# Design review: an antibody Fv against a Gryllotalpicola cysteine methyltransferase

The target is a cysteine methyltransferase from Gryllotalpicola, possibly a single domain of the protein. The site is a mostly helical surface where acidic side chains lie among aromatic and aliphatic ones.

Target sequence: MLPAHGLRAGRRDQLRRHHRQARPVSRAADNDRRGLREYEAAGQFEADAFAEAVLDIVAQIPPGLVMSYGGIAAELGSRASRQVGKVMAHYGSEVPWWRVVHSDGRPADGHEDEALASYRAEGTPLRHSPSGYRIAMRDATWRR

Starting Fv: VH: QITLKESGPTLVKPTQTLTLTCTVSGFDLEGYSIHWIRQPPGKALEWLGVIWNEPNPKYNAAFMSRLTITKDNSKNQVVLTMNNMDPVDTATYYCARRGRLIRAVKYWGQGTLVTVSS VL: DIQMTQSPSSLSASVGDRVTITCKASQDIDDVLAWYQQKPGKAPKLLIYDASTRATGVPDRFSGSGYGTDFTFTISSLQPEDIATYFCQQNKKRPRTFGQGTKLEIK

Backbone model:
């Protein structure tokens, strides 16, 4: 039986985390503080390992090529493309973040102009549309 | 043991070009960006730029016209070039790397003081 | 550019005192703020990142708090080895910018 996520002694400011999970129906809060801390530490290691794996893949994407959020998740044996997006939102400034794009070729939301300069510098295949530009995913997707 | 070390000239005349080399060990340079940061004597640190991989460094706009940062993963080296040096560019120059899953630079070189004077 | 304004610029305190340094960002930086300690002739040492998380090996007496634009760094019980200059740094947007520093001395 796993303890509930995020359960800790005393009051915590849960607003900064903005993560909510349904509690298991089976139990009230687990009072074993040692066991709870060990469980939370183990969960944090798994999240850190996933984040490092995402960043390691992104760091290896060659200039001029891209991967989709879903493609990165699939490389890691995961369907959690939204979790890849969270890693990029949190840590993206430390990797070539413009090389991670939506599966339809849209760049990272809110960064289209900054990313365009990088795509032009790297020779990333683009296609034009009436609403802007997109990555030409057929030509630009990195396949390891 | 993650290390970074800056090397290059310690005295440069006005208008000359500064070239500094950051040599790293203890980690795979290809997997990390390297930052250049300087500190004029008695003043605040100034971020100069960052490079992930060629050809795509990013620079502080205040220095962008004079800076070039390059990265050679096979040599474990990152090179800073700054043109048209002026006495106000006298500073200790650092290269630095982020911590693992840390949104901050953690590993710093020892720094090298570059004096710009005639 | 996001300007980081520290106060005070210098501070003198006794061993065992509680020391507080503040840092204000000119724009919202969420919690993407670090605190560094720098001793003369040395590179900065990372103490706190993400506004409140202690780096590995940093003693419990160092702490940080804040979110958005207003941040606080605290040494709960000043020790003789804490003589240094302390800087905040935002890492939310490029260029990365630093506070001007607070020089801490023991009287």
């Amino acid at each position: 039986m796993l303890p509930a996520h995020g359960l800790r002694a005393g009051r915590r400011d849960q607003l900064r985390r903005h993560h909510r999970q349904a509690r298991p129906v089976s139990r009230a809060a687990d009072n074993d503080r040692r066991g709870l801390r060990e469980y939370e530490a183990a969960g944090q290691f798994e999240a850190d390992a996933f984040a490092e794996a995402v960043l390691d893949i992104v760091a290896q994407i060659p200039p001029g090529l891209v991967m989709s959020y879903g493609g990165i998740a699939a490389e890691l044996g995961s369907r959690a493309s939204r979790q890849v997006g969270k890693v990029m939102a949190h840590y993206g400034s430390e990797v070539p973040w413009w090389r991670v794009v939506h599966s339809d070729g849209r760049p990272a939301d809110g960064h289209e102009d900054e990313a365009l300069a990088s795509y032009r510098a790297e020779g990333t295949p683009l296609r034009h549309s009436p609403s802007g530009y997109r990555i030409a995913m057929r030509d630009a997707t990195w396949r390891r | 043991q993650i290390t970074l070390k800056e090397s290059g000239p310690t005295l440069v005349k006005p208008t000359q070009t500064l070239t500094l080399t950051c040599t790293v060990s203890g980690f795979d340079l290809e997997g990390y960006s390297i930052h250049w940061i300087r500190q004029p004597p008695g003043k605040a640190l100034e971020w100069l730029g960052v490079i992930w991989n060629e050809p795509n460094p990013k620079y502080n706009a205040a220095f962008m016209s004079r800076l070039t940062i390059t990265k050679d993963n096979s040599k474990n080296q990152v090179v800073l070039t700054m043109n048209n040096m002026d006495p106000v560019d006298t500073a200790t120059y650092y290269c630095a790397r982020r911590g693992r899953l840390i949104r901050a630079v953690k590993y710093w070189g020892q720094g090298t003081l570059v004096t710009v004077s005639s | 550019d996001i300007q980081m304004t520290q106060s005070p610029s210098s501070l003198s305190a006794s061993v065992g005192d509680r020391v507080t340094i503040t840092c204000k960002a000119s724009q919202d930086i969420d919690d993407v703020l670090a605190w560094y300690q720098q001793k003369p002739g040395k590179a900065p040492k990372l103490l706190i990142y993400d506004a409140s998380t202690r780096a590995t090996g940093v003693p419990d007496r160092f702490s940080g708090s804040g979110y958005g634009t207003d941040f606080t760094f605290t040494i709960s019980s000043l020790q003789p080895e804490d003589i240094a200059t302390y800087f905040c740094q935002q890492n939310k947007k490029r260029p990365r910018t630093f506070g001007q520093g607070t020089k801490l001395e023991i009287k």

Numbering is sequential along each chain and follows no antibody scheme. Binder residues are labelled heavy or light. However plausible they look, the structures and binding effects described here are computed predictions, and none has been measured.

In the starting design, CDR-H2 lies against target Glu94 to Pro96, Trp98, Ser118 and Glu122. CDR-H3 covers target Asp48, Ala51, Glu52, His90, Tyr91 and Glu94, while CDR-L3 forms salt bridges with target Glu94 and Glu114. Each mutant is built on, and compared with, the working design, meaning the best one so far.

## 1. Heavy p.Asn53Asp

Heavy Asn53, in CDR-H2, only grazes target Ala59. There is reason to expect that p.Asn53Asp makes binding to the target much stronger, and this mutant becomes the working design.

The pose shifts, the aspartate forms a salt bridge with target Arg99, and heavy Ser33 gains a hydrogen bond to target Glu94. These gains probably outweigh any repulsion between the new carboxylate and nearby target Glu122.

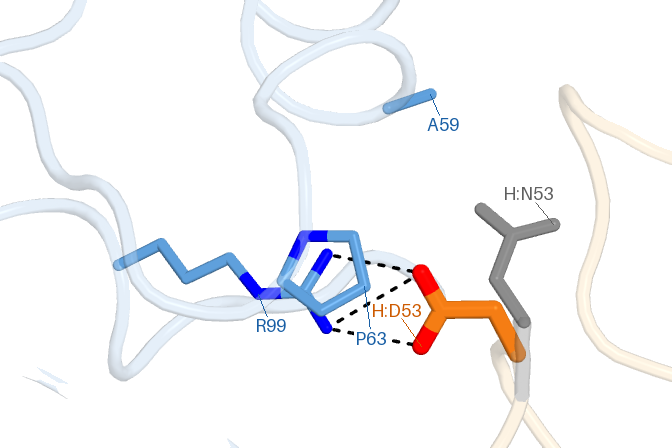
Heavy p.Asn53Asp, with the old side chain in gray, the new one in orange, and target Ala59, Pro63 and Arg99 in blue. These views use one predicted model apiece and draw its polar contacts as dashes; the text goes by what most predictions agree on, which may be fewer bonds.

## 2. Heavy p.Asn56Gln

Heavy Asn56, in CDR-H2, rests against target Trp98 and Glu122 and hydrogen-bonds to the latter. If p.Asn56Gln is engineered into this binder, the target is predicted to find it a far looser partner.

The mutant cannot be placed reliably on the target. Glutamine keeps the amide but adds a methylene, so the likely problem is excess reach. Asparagine stays.

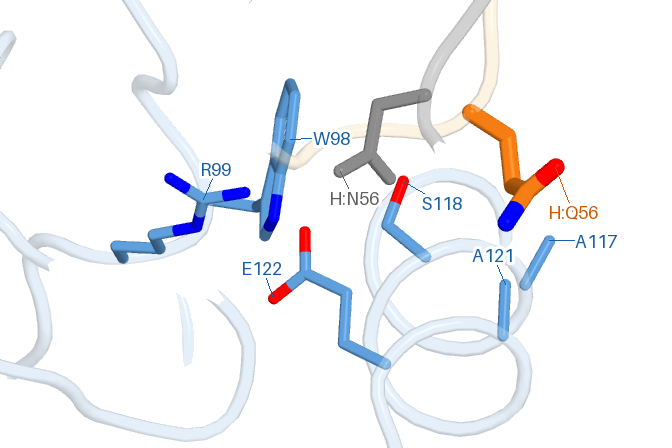
Heavy p.Asn56Gln, overlaid on the earlier design's pose, near target Trp98, Ser118 and Glu122.

## 3. Heavy p.Trp52Tyr

Heavy Trp52, in CDR-H2, lies across target Glu94, Val95, Pro96 and Trp98 and hydrogen-bonds to the target backbone from Ser93 to Val95. On the matter of p.Trp52Tyr, predicted binding suffers severely.

No dependable pose emerges. Tyrosine is also aromatic and a hydrogen-bond donor, but its smaller ring and differently placed donor probably cannot reproduce the indole's fit. The change is dropped.

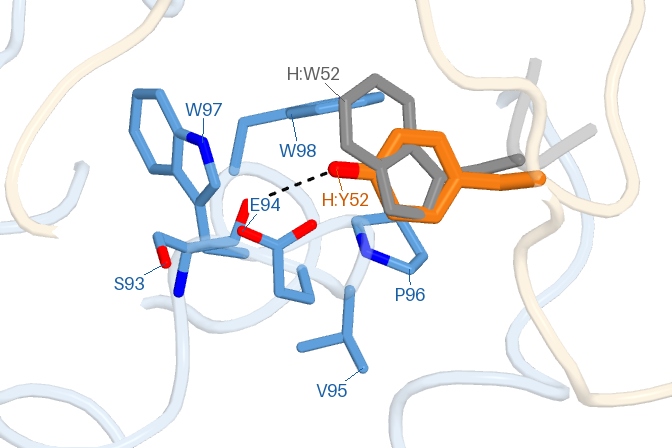
Heavy p.Trp52Tyr beside the target segment from Ser93 to Trp98.

## 4. Heavy p.Arg98Phe

Heavy Arg98, in CDR-H3, leans on target Glu94 and hydrogen-bonds to the backbone of target Tyr91. Should the binder carry p.Arg98Phe, its affinity for the target is expected to rise. The change joins the working design.

In a shifted pose, phenylalanine keeps the contact with target Glu94 but loses the hydrogen bond, and heavy Arg100 gives up a salt bridge with target Glu52. The contacts do not explain the gain, though a rigid ring may fill the space with less cost in desolvation than arginine.

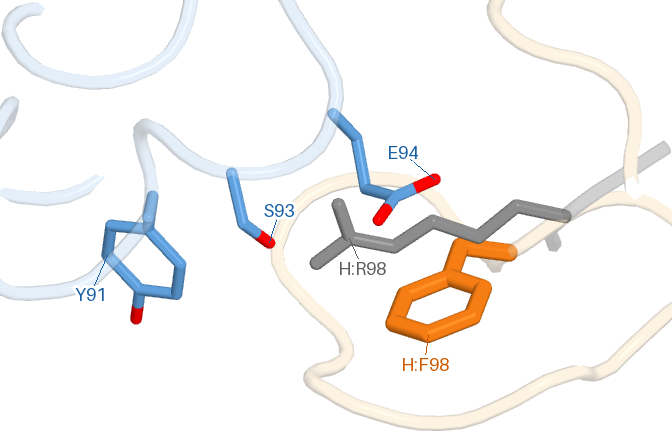
Heavy p.Arg98Phe with target Tyr91, Ser93 and Glu94.

## 5. Heavy p.Asn56Gln

In the updated working design, heavy Asn56 contacts target Trp98 and Glu122 and hydrogen-bonds to target Ser118 and Glu122. If p.Asn56Gln is applied to this binder, predicted binding goes down sharply.

Again the model offers no trustworthy placement. The same result in another background suggests that the amide needs the shorter side chain, and asparagine is retained.

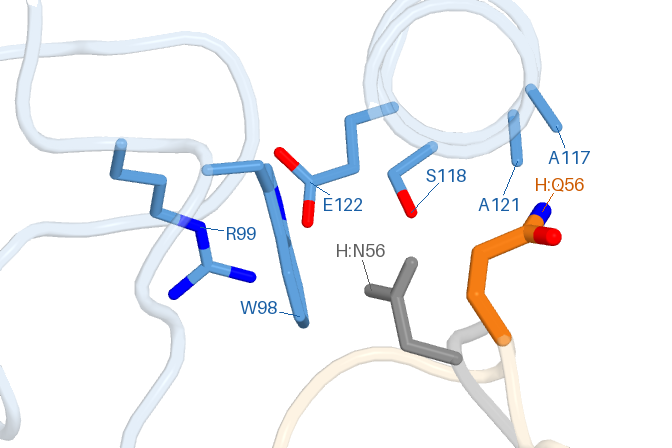
Heavy p.Asn56Gln, superposed on the earlier design's pose, with target Trp98, Ser118 and Glu122.

## 6. Heavy p.Pro55Val

Heavy Pro55, in CDR-H2, sits against target Ala121 and Glu122. There is reason to expect that p.Pro55Val makes binding neither appreciably stronger nor weaker.

The pose shifts and valine meets target Pro63 instead, apparently trading one modest packing interaction for another. The working design keeps proline.

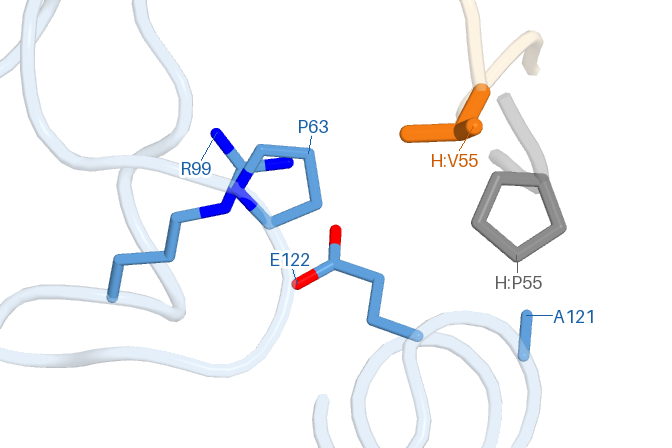
Heavy p.Pro55Val among target Pro63, Ala121 and Glu122.

## 7. Light p.Thr53Pro

Light Thr53, in CDR-L2, has no consistent contact with the target. If p.Thr53Pro is engineered into this binder, the target is expected to find it an essentially unchanged partner.

Although the pose moves, proline finds no lasting contact either. The position probably lies too far outside the interface to matter, and the change is not carried forward.

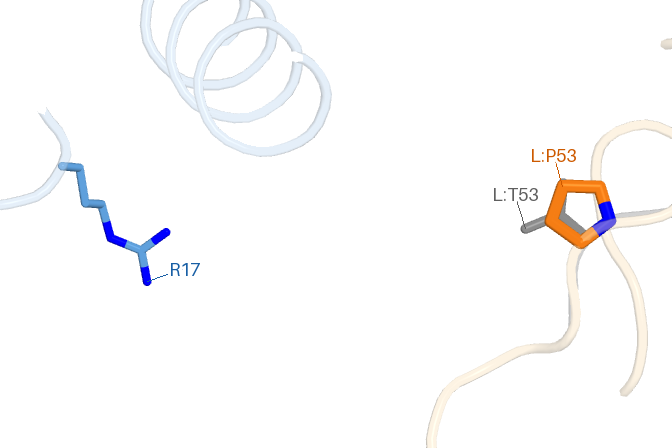
Light p.Thr53Pro, shown with target Arg17.

## 8. Heavy p.Trp52Leu

Heavy Trp52 still covers target Glu94, Val95, Pro96 and Trp98, with hydrogen bonds to the backbone of target Ser93 and Val95. With p.Trp52Leu, modelled binding suffers greatly.

The binder adopts a different pose. Leucine touches target Glu94, Val95 and Trp98, but misses Pro96 and has no side-chain donor. Taken with the tyrosine mutant, this suggests that the site needs both the indole's breadth and its hydrogen-bonding geometry. Tryptophan stays.

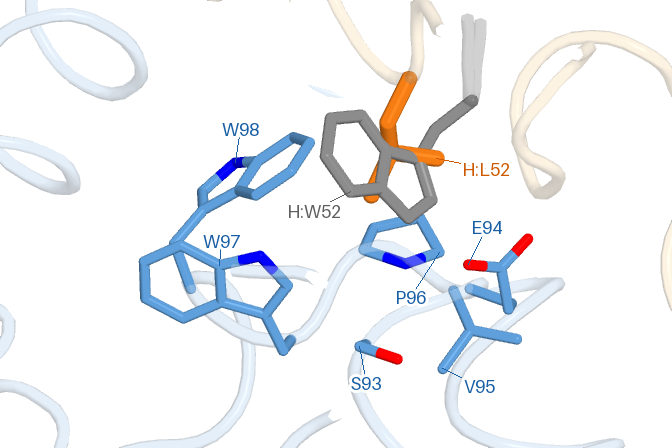
Heavy p.Trp52Leu alongside target Ser93 to Trp98.

## 9. Heavy p.Arg100Tyr

Heavy Arg100, in CDR-H3, lies against target Glu52 and forms a salt bridge with target Asp56. Should the binder carry p.Arg100Tyr, its predicted affinity falls steeply.

The resulting pose is too uncertain to read. A neutral ring presumably cannot replace a positive charge facing this acidic helix, and the change is set aside.

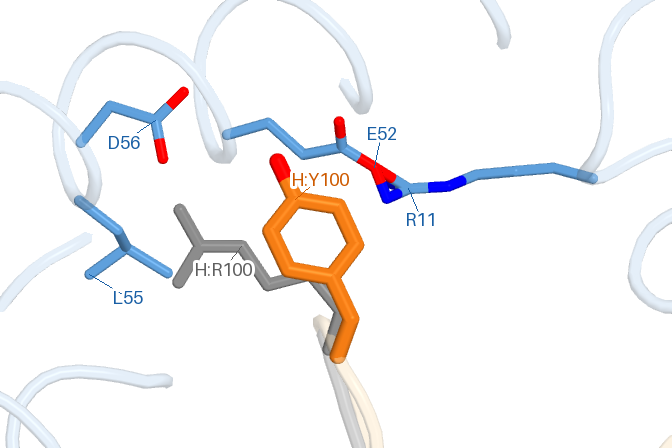
Heavy p.Arg100Tyr, laid onto the earlier design's pose, with target Glu52, Leu55 and Asp56.

## 10. Light p.Arg94Trp

Light Arg94, in CDR-L3, forms a salt bridge with target Glu114. If p.Arg94Trp is applied to the binder, computed binding goes up, and the mutant becomes the working design.

Tryptophan gives up that bridge and only brushes target Ser93 and Glu94. As the pose shifts, however, heavy Ser33 gains a hydrogen bond to the backbone of target Glu94, heavy Arg100 settles against target Leu55, and light Arg96 hydrogen-bonds to target Ser93. The benefit therefore seems indirect, arising from how the whole Fv sits.

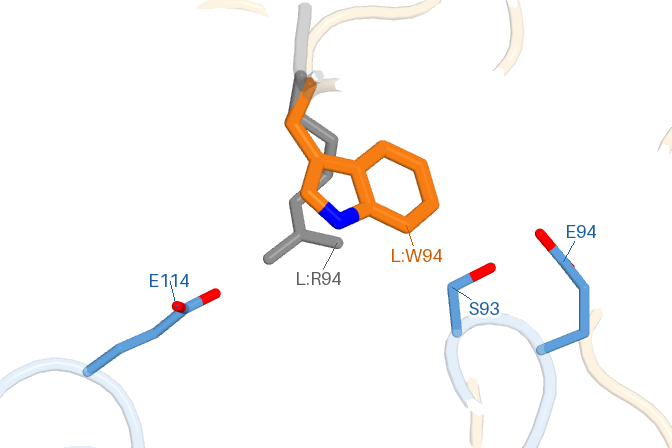
Light p.Arg94Trp with target Ser93, Glu94 and Glu114.

## 11. Heavy p.Asp53Glu

Heavy Asp53 pairs with target Arg99 while lying close to the like charge of target Glu122. There is reason to expect that p.Asp53Glu makes binding to the target weaker.

The pose shifts and glutamate holds no stable contact. Its charge is the same, so the extra length probably carries the carboxylate out of position for the salt bridge. Aspartate remains.

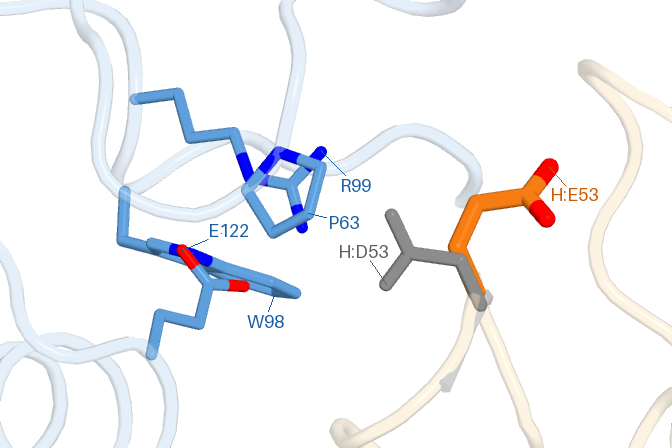
Heavy p.Asp53Glu near target Trp98, Arg99 and Glu122.

## 12. Heavy p.Arg100Pro

Heavy Arg100 now rests on target Leu55 and retains its salt bridge with target Asp56. If p.Arg100Pro is engineered into this binder, the target is predicted to find it a much looser partner.

Proline makes no persistent contact. In the shifted pose, heavy Tyr32 reaches target Ala59 and Val95, and heavy Ser33 bonds to the backbone of target Glu94 through its own backbone instead of its side chain. These contacts apparently cannot offset the lost charge pair, and proline may also distort the loop. The change is dropped.

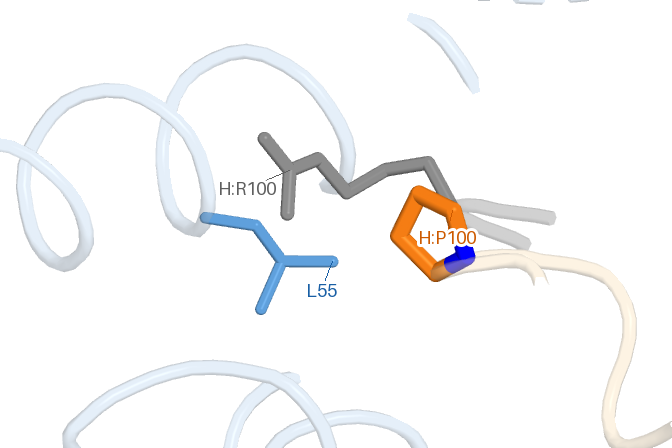
Heavy p.Arg100Pro and target Leu55, with the old binder laid onto the new pose.

## 13. Heavy p.Pro55Arg

Heavy Pro55 continues to touch target Ala121 and Glu122. On the matter of p.Pro55Arg, predicted binding is largely unaffected.

Arginine contacts target Ala121 but forms no salt bridge with neighbouring Glu122. As with valine, the result suggests a tolerant position that contributes little through its side chain. Proline stays.

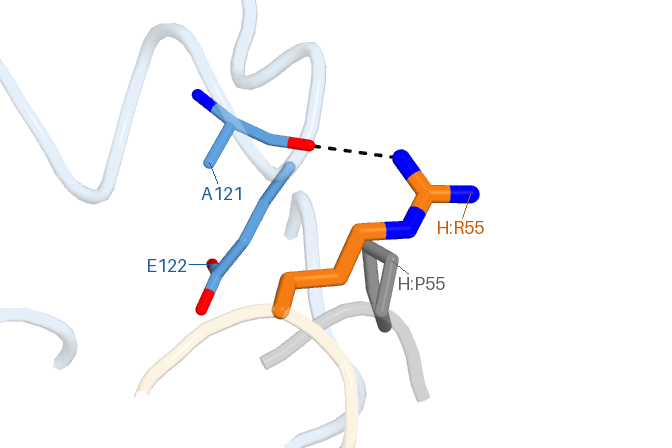
Heavy p.Pro55Arg beside target Ala121 and Glu122.

## 14. Heavy p.Arg100Tyr

This change recurs with light Trp94 in place, where heavy Arg100 engages target Leu55 and Asp56. Should this binder carry p.Arg100Tyr, its affinity is expected to fall a long way.

The pose shifts. The tyrosine contacts target Ser26, Arg27, Ala28 and Glu52, and its backbone hydrogen-bonds to Ser26. Heavy Ser33 presses against target Glu94 but loses its bond to that residue's backbone. The new contacts seem a poor exchange for the salt bridge, and arginine is retained.

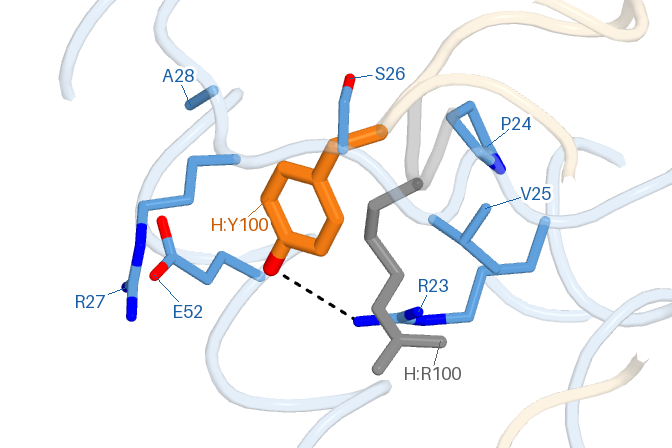
Heavy p.Arg100Tyr with target Ser26, Arg27, Ala28 and Glu52, the old binder overlaid on the new pose.

## 15. Heavy p.Gly31Glu

Heavy Gly31, in CDR-H1, makes only glancing contact with target Ala59. If p.Gly31Glu is applied to the binder, modelled binding stays roughly flat.

Glutamate reaches target Gln60, while in the shifted pose heavy Ser33 loses its hydrogen bond to the backbone of target Glu94. Gain and loss may cancel. The working design keeps glycine.

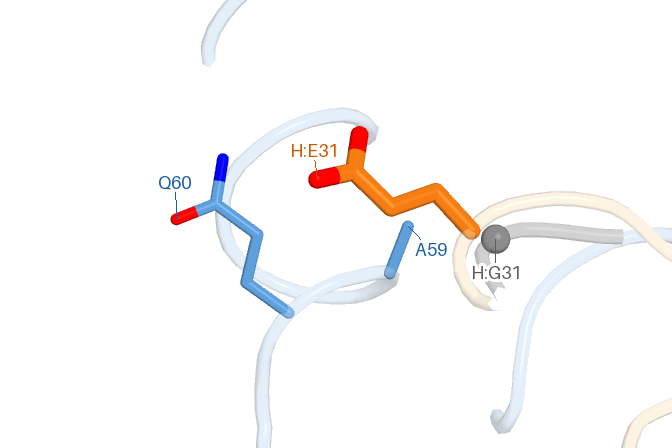
Heavy p.Gly31Glu next to target Ala59 and Gln60.

## 16. Heavy p.Arg100Trp

Here tryptophan replaces heavy Arg100, which lies on target Leu55 and pairs with target Asp56. There is reason to expect that p.Arg100Trp makes binding weaker.

In a shifted pose, the tryptophan spreads over target Asp32, Arg33, Glu52, Leu55 and Val95, and its backbone hydrogen-bonds to Asp32. Further hydrogen bonds join the heavy Glu30 backbone to target Arg27 and heavy Tyr32 to target Asp30, and heavy Arg97 forms a salt bridge with target Asp32. Heavy Ser33 loses its bond to the target Glu94 backbone. The added contacts may explain why the penalty is smaller than for tyrosine or proline, but they apparently do not replace the pairing with target Asp56. Arginine stays.

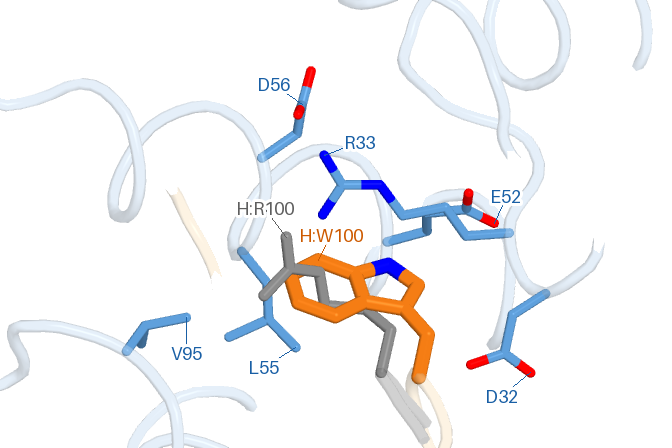
Heavy p.Arg100Trp with target Asp32, Arg33, Glu52, Leu55, Asp56 and Val95, the old binder superposed on the new pose.

## The best design

The highest-ranked mutant combines heavy p.Asn53Asp, heavy p.Arg98Phe and light p.Arg94Trp. It is predicted to bind far better than the start, and its interface is modelled with confidence.

Final Fv: VH: QITLKESGPTLVKPTQTLTLTCTVSGFDLEGYSIHWIRQPPGKALEWLGVIWDEPNPKYNAAFMSRLTITKDNSKNQVVLTMNNMDPVDTATYYCARFGRLIRAVKYWGQGTLVTVSS VL: DIQMTQSPSSLSASVGDRVTITCKASQDIDDVLAWYQQKPGKAPKLLIYDASTRATGVPDRFSGSGYGTDFTFTISSLQPEDIATYFCQQNKKWPRTFGQGTKLEIK

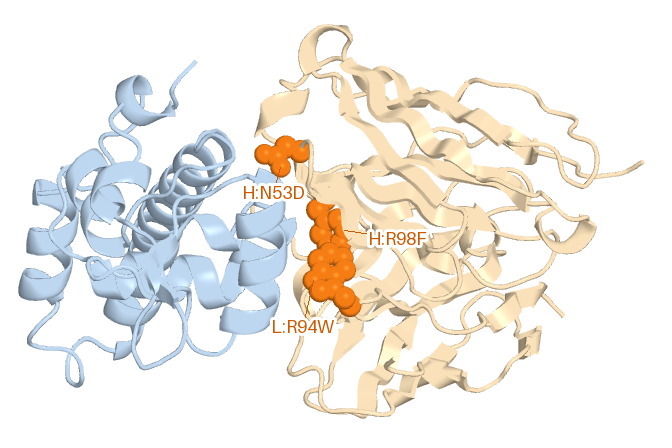
The whole final complex, with the target in pale blue, the binder in pale orange and the side chains that differ from the start as orange spheres.

## What this target wants from a binder

The predictions favor an interface centred on target Ser93 to Trp98. Tryptophan at heavy 52 supplies broad packing and hydrogen bonds to the target backbone, while heavy Ser33, heavy His35 and light Arg96 give target Glu94 its polar partners. Nearby, phenylalanine at heavy 98 and tryptophan at light 94 are preferred to arginine, although their direct contacts do not show why.

On either side, the predictions favor matched charge and reach: a short acid at heavy 53 for target Arg99, a short amide at heavy 56 for target Ser118 and Glu122, and arginine at heavy 100 for target Leu55 and Asp56. Heavy Lys58 pairs with target Glu114, and heavy Leu101 and Arg103 cover the patch around target Tyr91, but alternatives at these positions are untested.

The changes to avoid, on these predictions, are shrinking heavy Trp52, lengthening heavy Asp53 or Asn56, and trading heavy Arg100 for an aromatic residue or proline, even when new contacts appear. Heavy 31, heavy 55 and light 53 tolerate the changes tried, with no predicted gain.